Student: The most distinctive residue at this site looks like a leucine at the start of a short helix, just past a strand. The target is DNA polymerase III subunit epsilon from Corynebacterium glaucum, and the binder is a 63-residue minibinder.

Target: MLTRILRPKGRTLDDGALLAVDVETTGLKPGVDQMVSIGWVPVDGNVIDLSAAEYFVLAGVEIGDSATIHGVTDDDVARFGKDPAEVLAAFERAFERRKLLAHFAQMETGFIGQLFSDVRRERWRLREDEVVDTMTMERRHMERMGTYPRGEDLRLARVRHRYNLPHYSNHNALTDAIACAELYLAIDASRRR

Starting binder: MKIKVEVSGKEGVYEEVDPKKVEEKLREISEEVDPGVFEKNEEVLEFLLKLAKKAKVKIIFVD

Here is the predicted structure of the unmutated complex.
């Protein structure tokens, strides 16, 4: 057979278009632990679009003691939990033509990928150039400045403090997604100087 | 770096994220929602997210 099998092409992306995303989970391992909640906000150039921000708690998750980590209770799941299929559909609409923006994006890509596998039997993967990771951005910046940071130095709140961004207490996934978007813009602005 | 907030095409400028100053400015530009009293930065964000359900709300970073 001489016909080449065409591979799926990369996604079409709008210039400067990102989706800042954060997840809360019952633990660290996709496939073993579950996504509890997800929040996102579009970023277009230097603009964070709060009117397109979304936050979902996933139905069907057993929270138990993990509530002490992320603040979402079994009552919250029962009252506000949304069908994972609906969450994925909403995510796909919001993510269209955008790169993923996250702080330690491995968590987001891992758990979102697991959700696609569980709900749709689909493999969801992003190219390296479709992901913007503020932890990696800051680590590289610090290394260029002669500082070799530890993981604690790169936590979202610590990095935000170095950029003089507002302190947020009592976080959820949407607040953390917005915090990541703000951090991205602060880092990007500092690089242009 | 300064943060501006735009509500339905109307623009407020915030030079610092101080909840009390944000409250005063939002009362000046918000025609539909009383922002209340803010003591923490996340309360400002929570108010903006509530307002975003009724109006177009954007945060704009300015050098």
């Amino acid at each position: 057979m001489l016909t080449r099998i065409l591979r799926p092409k990369g996604r079409t992306l709008d210039d400067g278009a990102l989706l800042a995303v954060d997840v809360e989970t019952t633990g660290l391992k996709p496939g073993v632990d579950q996504m509890v909640s997800i929040g996102w906000v579009p970023v277009d150039g230097n603009v964070i679009d709060l009117s397109a921000a979304e936050y979902f708690v996933l139905a069907g998750v057993e929270i138990g003691d993990s509530a002490t980590i992320h603040g979402v209770t079994d009552d919250d799941v029962a009252r506000f939990g949304k069908d994972p299929a609906e969450v994925l559909a909403a995510f796909e609409r919001a993510f269209e033509r955008r790169k993923l923006l996250a702080h330690f994006a491995q968590m987001e890509t891992g758990f979102i990928g697991q959700l696609f596998s569980d709900v749709r039997r689909e493999r969801w993967r992003l190219r390296e150039d479709e992901v913007v990771d503020t932890m990696t951005m800051e680590r590289r910046h610090m290394e260029r400045m002669g500082t070799y940071p530890r993981g604690e130095d790169l936590r979202l709140a610590r990095v935000r403090h170095r950029y003089n961004l507002p302190h947020y207490s009592n976080h959820n996934a949407l607040t953390d997604a917005i915090a990541c978007a703000e951090l991205y813009l602060a880092i990007d602005a500092s690089r242009r100087r | 770096m300064k943060i501006k907030v735009e509500v339905s095409g109307k623009e407020g400028v915030y030079e610092e994220v101080d909840p009390k100053k944000v409250e005063e400015k939002l009362r000046e530009i918000s025609e539909e929602v009383d922002p209340g009293v803010f003591e923490k930065n996340e309360e400002v964000l929570e108010f903006l997210l509530k307002l975003a359900k009724k109006a177009k709300v954007k945060i704009i970073f300015v050098d």

Tutor: That is the target's L50. The binder's second helix and second strand meet around it, and the strand pairs with the target's backbone. Every structure and binding outcome here is a computed prediction, not a measurement.

Student: I need a binder at least as good as the working design, our best so far. Does G to N at position 9 clear that bar?

Tutor: No, it is predicted to fall short. The binder's G9 lies in a loop with no steady target contact, yet the variant has no reliable docked arrangement. Contacts don't explain this; perhaps the loop needs glycine's backbone freedom.

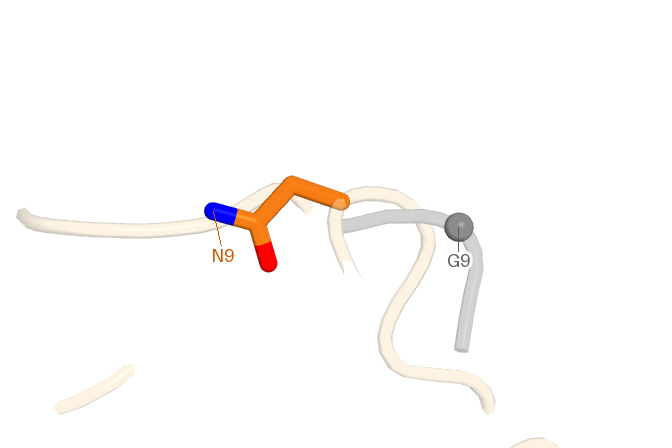
G to N at position 9, overlaid on the earlier pose, with the old side chain gray, the new orange, and no target residue (blue in other close-ups) near enough to draw. Here and below, any dashes link polar atoms that lie close in one sampled model; a bond that most other predictions lack is treated as absent in the text.

Student: What happens to binding with V to I at position 57?

Tutor: Predicted binding drops sharply. The binder's V57, in the second strand, rests against target L50 and makes backbone hydrogen bonds with L50 and S51. With isoleucine, the binder cannot be placed confidently. The extra carbon may crowd a spot where the backbones must sit close.

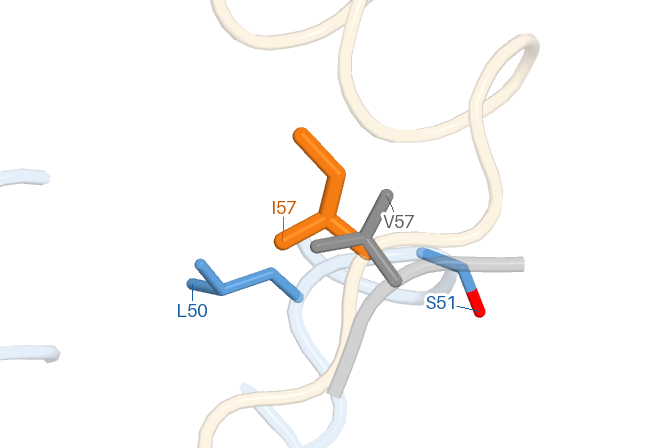
V to I at position 57, with target L50 and S51.

Student: Is L to K at position 49 worse than the working design?

Tutor: Yes, worse in the prediction. From the second helix, the binder's L49 nestles among target L50, L174 and I178. The lysine variant finds no convincing fit, probably because burying a charge among hydrophobic side chains is costly.

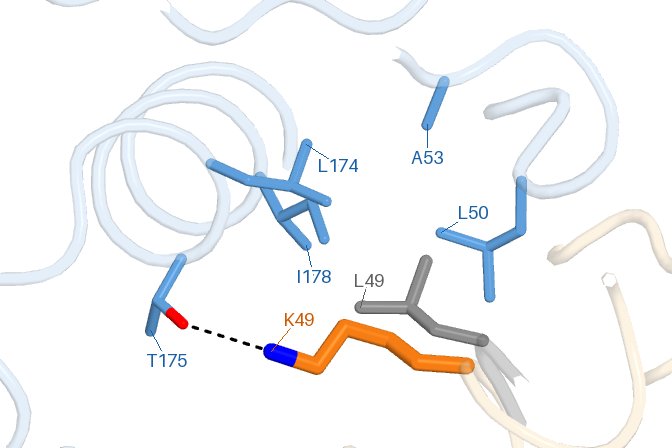
L to K at position 49, with target L50, L174 and I178.

Student: Is Y in place of E at position 42 a gain or a loss?

Tutor: Seemingly a large loss in predicted binding. The binder's E42, early in the second helix, hydrogen-bonds to both the side chain and the backbone of target S169. With tyrosine the docking becomes uncertain. A bulky ring is presumably a poor substitute for a carboxylate against this loop.

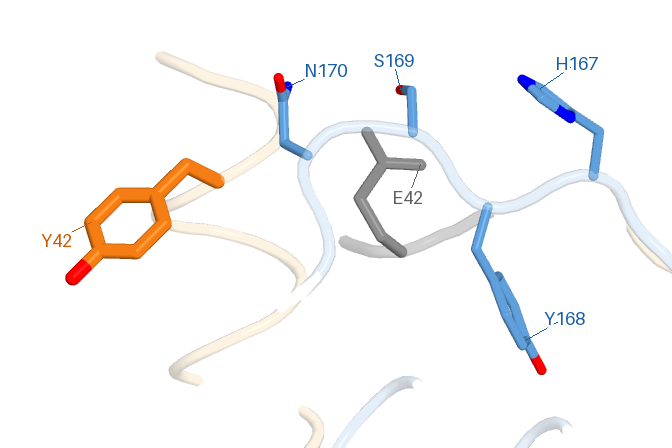
E to Y at position 42, overlaid on the earlier pose, beside target H167 through N170.

Student: Does E to K at position 42 at least equal the working design?

Tutor: No, it is predicted to fall far short, again without a dependable pose. Lysine is long and flexible like glutamate, but it cannot accept hydrogen bonds. That suggests the target's S169 loop wants an acceptor.

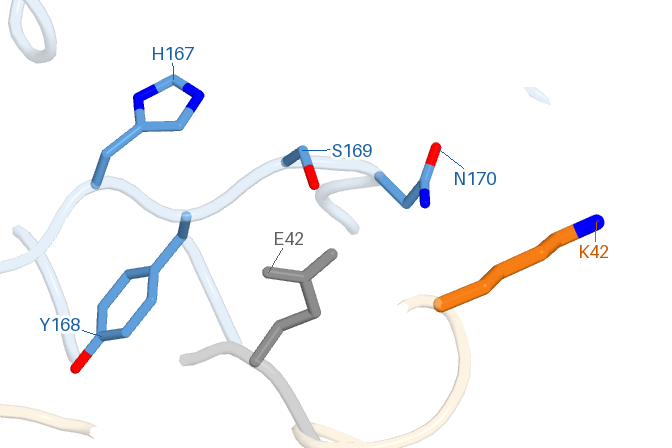
E to K at position 42, overlaid on the earlier pose, beside target H167 through N170.

Student: Suppose I introduce I to L at position 3. What happens?

Tutor: Predicted binding increases. In the binder's first strand, I3 has no lasting target contact, whereas L3 reaches target E182. The binder's F61 also trades its contact with E182 for target A186 and A189. Leucine's different branching may let this corner settle better against the target helix. This variant becomes the working design.

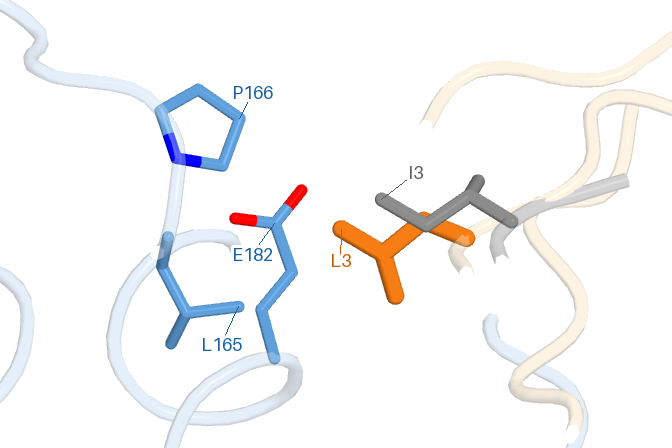
I to L at position 3, with target L165, P166 and E182.

Student: Is I to V at position 59 worse at binding?

Tutor: Yes, far worse by prediction. The binder's I59, in the second strand, leans on target I48 and L50. Valine keeps the backbone pairing with I48 and the contact with L50, but no longer packs against I48. The missing carbon plausibly leaves a gap.

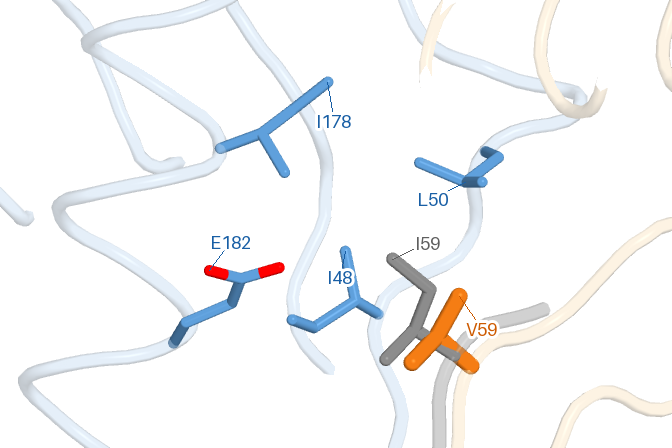
I to V at position 59, with target I48, L50, I178 and E182.

Student: Take L to Q at position 48 with I to L at position 59. Gain or loss?

Tutor: Apparently a heavy loss in the model. The binder's L48, on the second helix, and its I59 both touch target L50, and the variant has no trustworthy pose. Glutamine brings polarity to a greasy patch, while leucine reshapes the strand's packing. Either swap could be responsible.

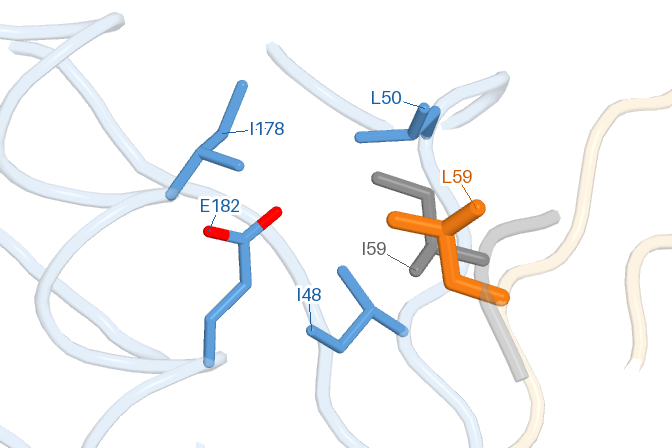
I to L at position 59, with target I48, L50, I178 and E182.

Student: Does E to D at position 42, with D to G at position 63, clear the bar?

Tutor: Yes, it roughly matches the working design in the prediction. The binder's D42 keeps glutamate's hydrogen bonds to target S169 and N170, and lies against Y168 and N170. At the binder's tail, D63 only grazes target A189, while G63 makes a backbone hydrogen bond to R193. The binder's N41 loses its bond to target H167. A shorter carboxylate seems acceptable, but neither swap is kept.

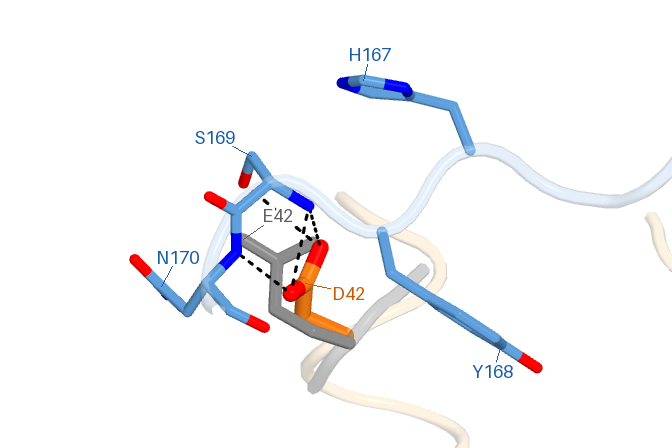
E to D at position 42, with target H167 through N170.

Student: What happens with N to Y at position 41 plus L to S at position 49?

Tutor: Expected binding decreases steeply. The binder's loop residue N41 touches target P166 and Y168 and hydrogen-bonds to the backbone of H167, while its L49 covers the patch around target L50. No firm pose survives. Serine, like lysine, would poorly replace a hydrophobic contact, but tyrosine may share the blame.

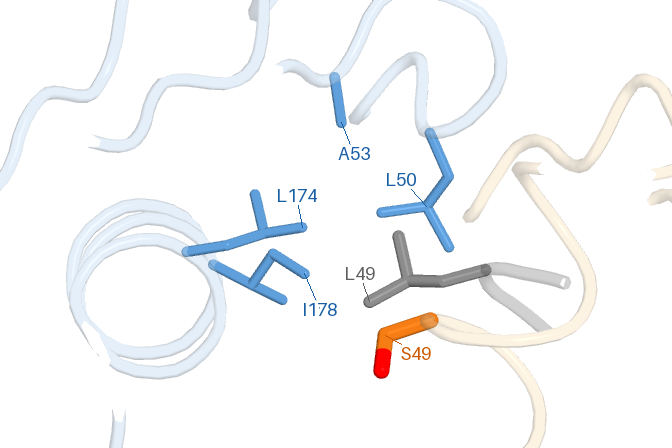
L to S at position 49, with target L50, L174 and I178.

Student: Is F to I at position 61 worse than the working design?

Tutor: Yes, it is modelled as much worse. Near the end of the binder's second strand, F61 lies across target L185, A186 and A189. Isoleucine keeps the backbone bonds to target N46, but of those three it reaches only L185. A broad ring probably covers the shallow alanine surface better.

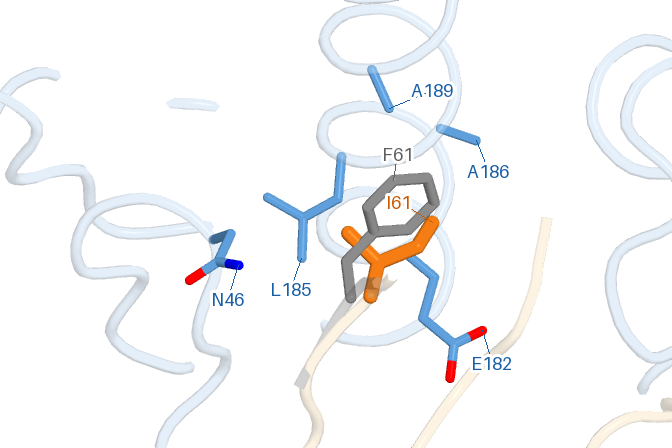
F to I at position 61, with target N46, L185, A186 and A189.

Student: Is L to I at position 45, with A to L at position 52, a gain or a loss?

Tutor: Seemingly a large predicted loss. On the binder's second helix, L45 sits against target Y168, T175 and I178, and A52 against L50 and S51. The variant's placement is unresolved. Isoleucine suits helices less well, and leucine may overfill alanine's space, but their effects can't be separated.

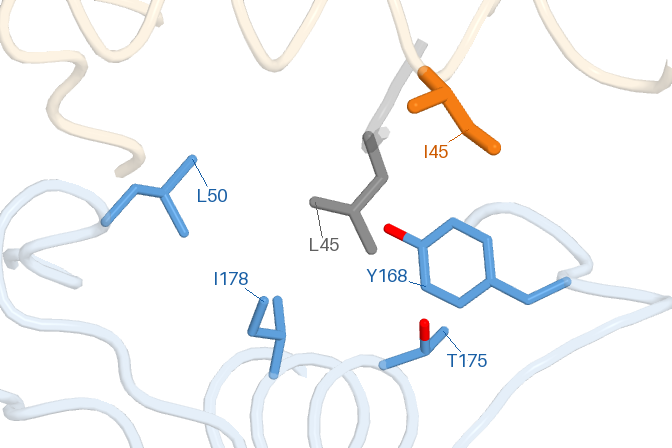
L to I at position 45, overlaid on the earlier pose, with target Y168, T175 and I178.

Student: Does D to G at position 63, on its own, clear the bar?

Tutor: Yes, it is predicted to come out about even. The binder's D63 merely brushes target A189, and G63 holds no persistent contact here, so little seems at stake. The working design keeps aspartate.

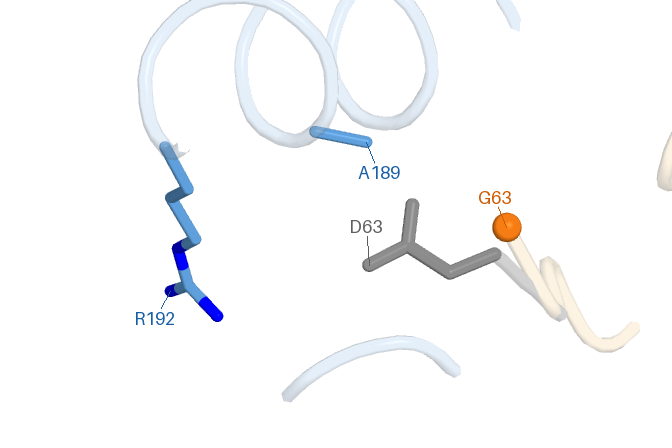
D to G at position 63, with target A189 and R192.

Student: Say I introduce L to W at position 45 and F to A at position 61. What happens?

Tutor: Computed binding decreases. The binder's W45 keeps target Y168 and T175 but loses I178. Its A61 keeps the backbone bonds and target L185, but loses A186 and A189. The binder's N41 lets go entirely, while its M1 picks up target L185 and A189 and its E43 bonds to S169. Those new contacts may explain why the drop is smaller than with isoleucine at 61, though neither swap is isolated.

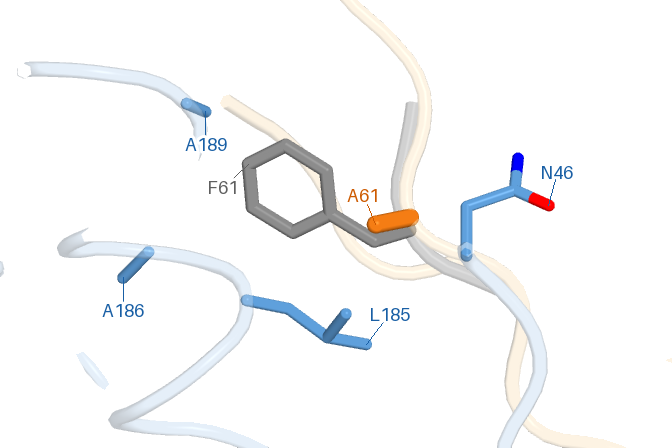
F to A at position 61, with target N46, L185, A186 and A189.

Student: Is K to R at position 56 worse?

Tutor: No, the predictions are comparable. In the binder's second strand, either residue only skims target S51. Exchanging positive charges at the margin apparently matters little, and lysine stays.

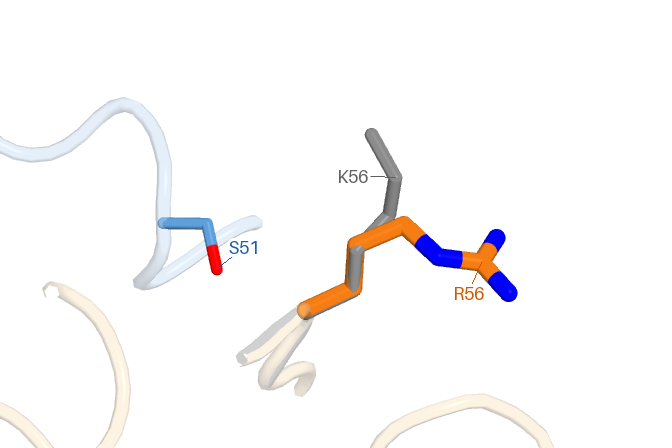
K to R at position 56, with target S51.

Student: Gain or loss for I to H at position 60?

Tutor: A large loss, by the prediction. The binder's I60 rests on target V47, and so does histidine, so the contacts alone don't explain it. Isoleucine is more hydrophobic and favors strands, which may matter where the two strands pair.

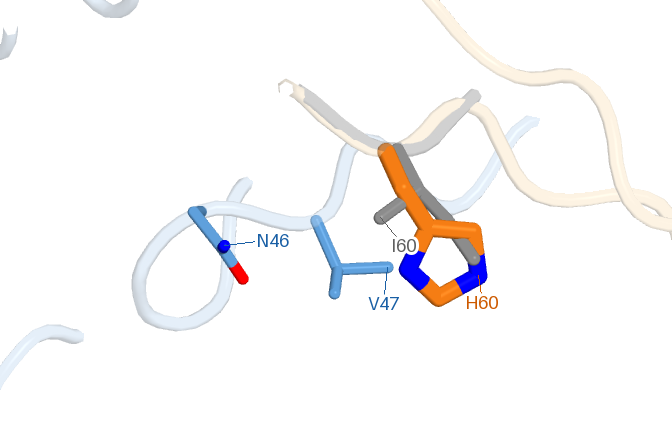
I to H at position 60, with target N46 and V47.

Student: Does K to L at position 40, with F to Y at position 61, clear the bar?

Tutor: Yes, and it is predicted to surpass it by far. The binder's loop residue K40 hardly reaches target S169 and N170, whereas L40 settles against P166 and E182. The binder's Y61 keeps the backbone bonds and target L185 and A189, exchanging A186 for packing on N46.

Elsewhere, the binder's M1 moves from target A186 to E182, its E42 gains Y168 and its K58 gains D49, while its L3 loses E182 and its N41 loses P166. Leucine plausibly adds hydrophobic cover, and tyrosine keeps a ring while adding a polar tip, but neither can be credited alone. Both swaps are kept.

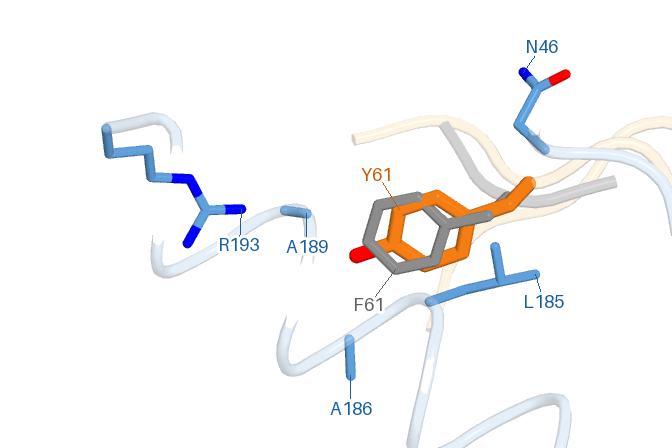
F to Y at position 61, with target N46, L185, A186, A189 and R193.

Student: Which design is best overall?

Tutor: That last variant, which carries L3, L40 and Y61. It is predicted to bind far better than the start, with a confidently modelled interface.

Final binder: MKLKVEVSGKEGVYEEVDPKKVEEKLREISEEVDPGVFELNEEVLEFLLKLAKKAKVKIIYVD

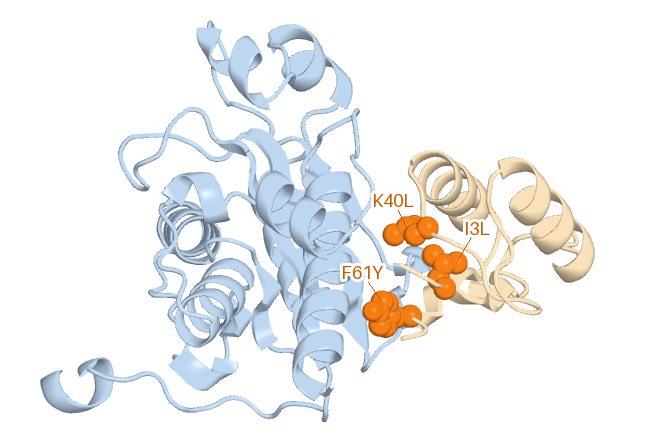
The whole final complex, with the target pale blue, the binder pale orange, and side chains that differ from the start as orange spheres.

Student: So what does this target want from a binder?

Tutor: The predictions favor a strand, binder positions 57 to 61, paired with the target's backbone from N46 to S51. It does best with valine at 57, isoleucine at 59 and 60, and an aromatic ring at 61 over target L185 and A189. Beside it, the favored helix offers L45, L48, L49 and A52 to the hydrophobic surface around target L50 and I178, though only 49 is varied alone.

They also favor a carboxylate at binder position 42 for the target's S169 loop, leucine at 3, and leucine at 40 together with tyrosine at 61. Positions 56 and 63 tolerate the swaps tried. The predictions argue against polar or charged residues in the hydrophobic patch, lysine or tyrosine at 42, asparagine for the loop glycine at 9, and even one-carbon changes at 57 and 59.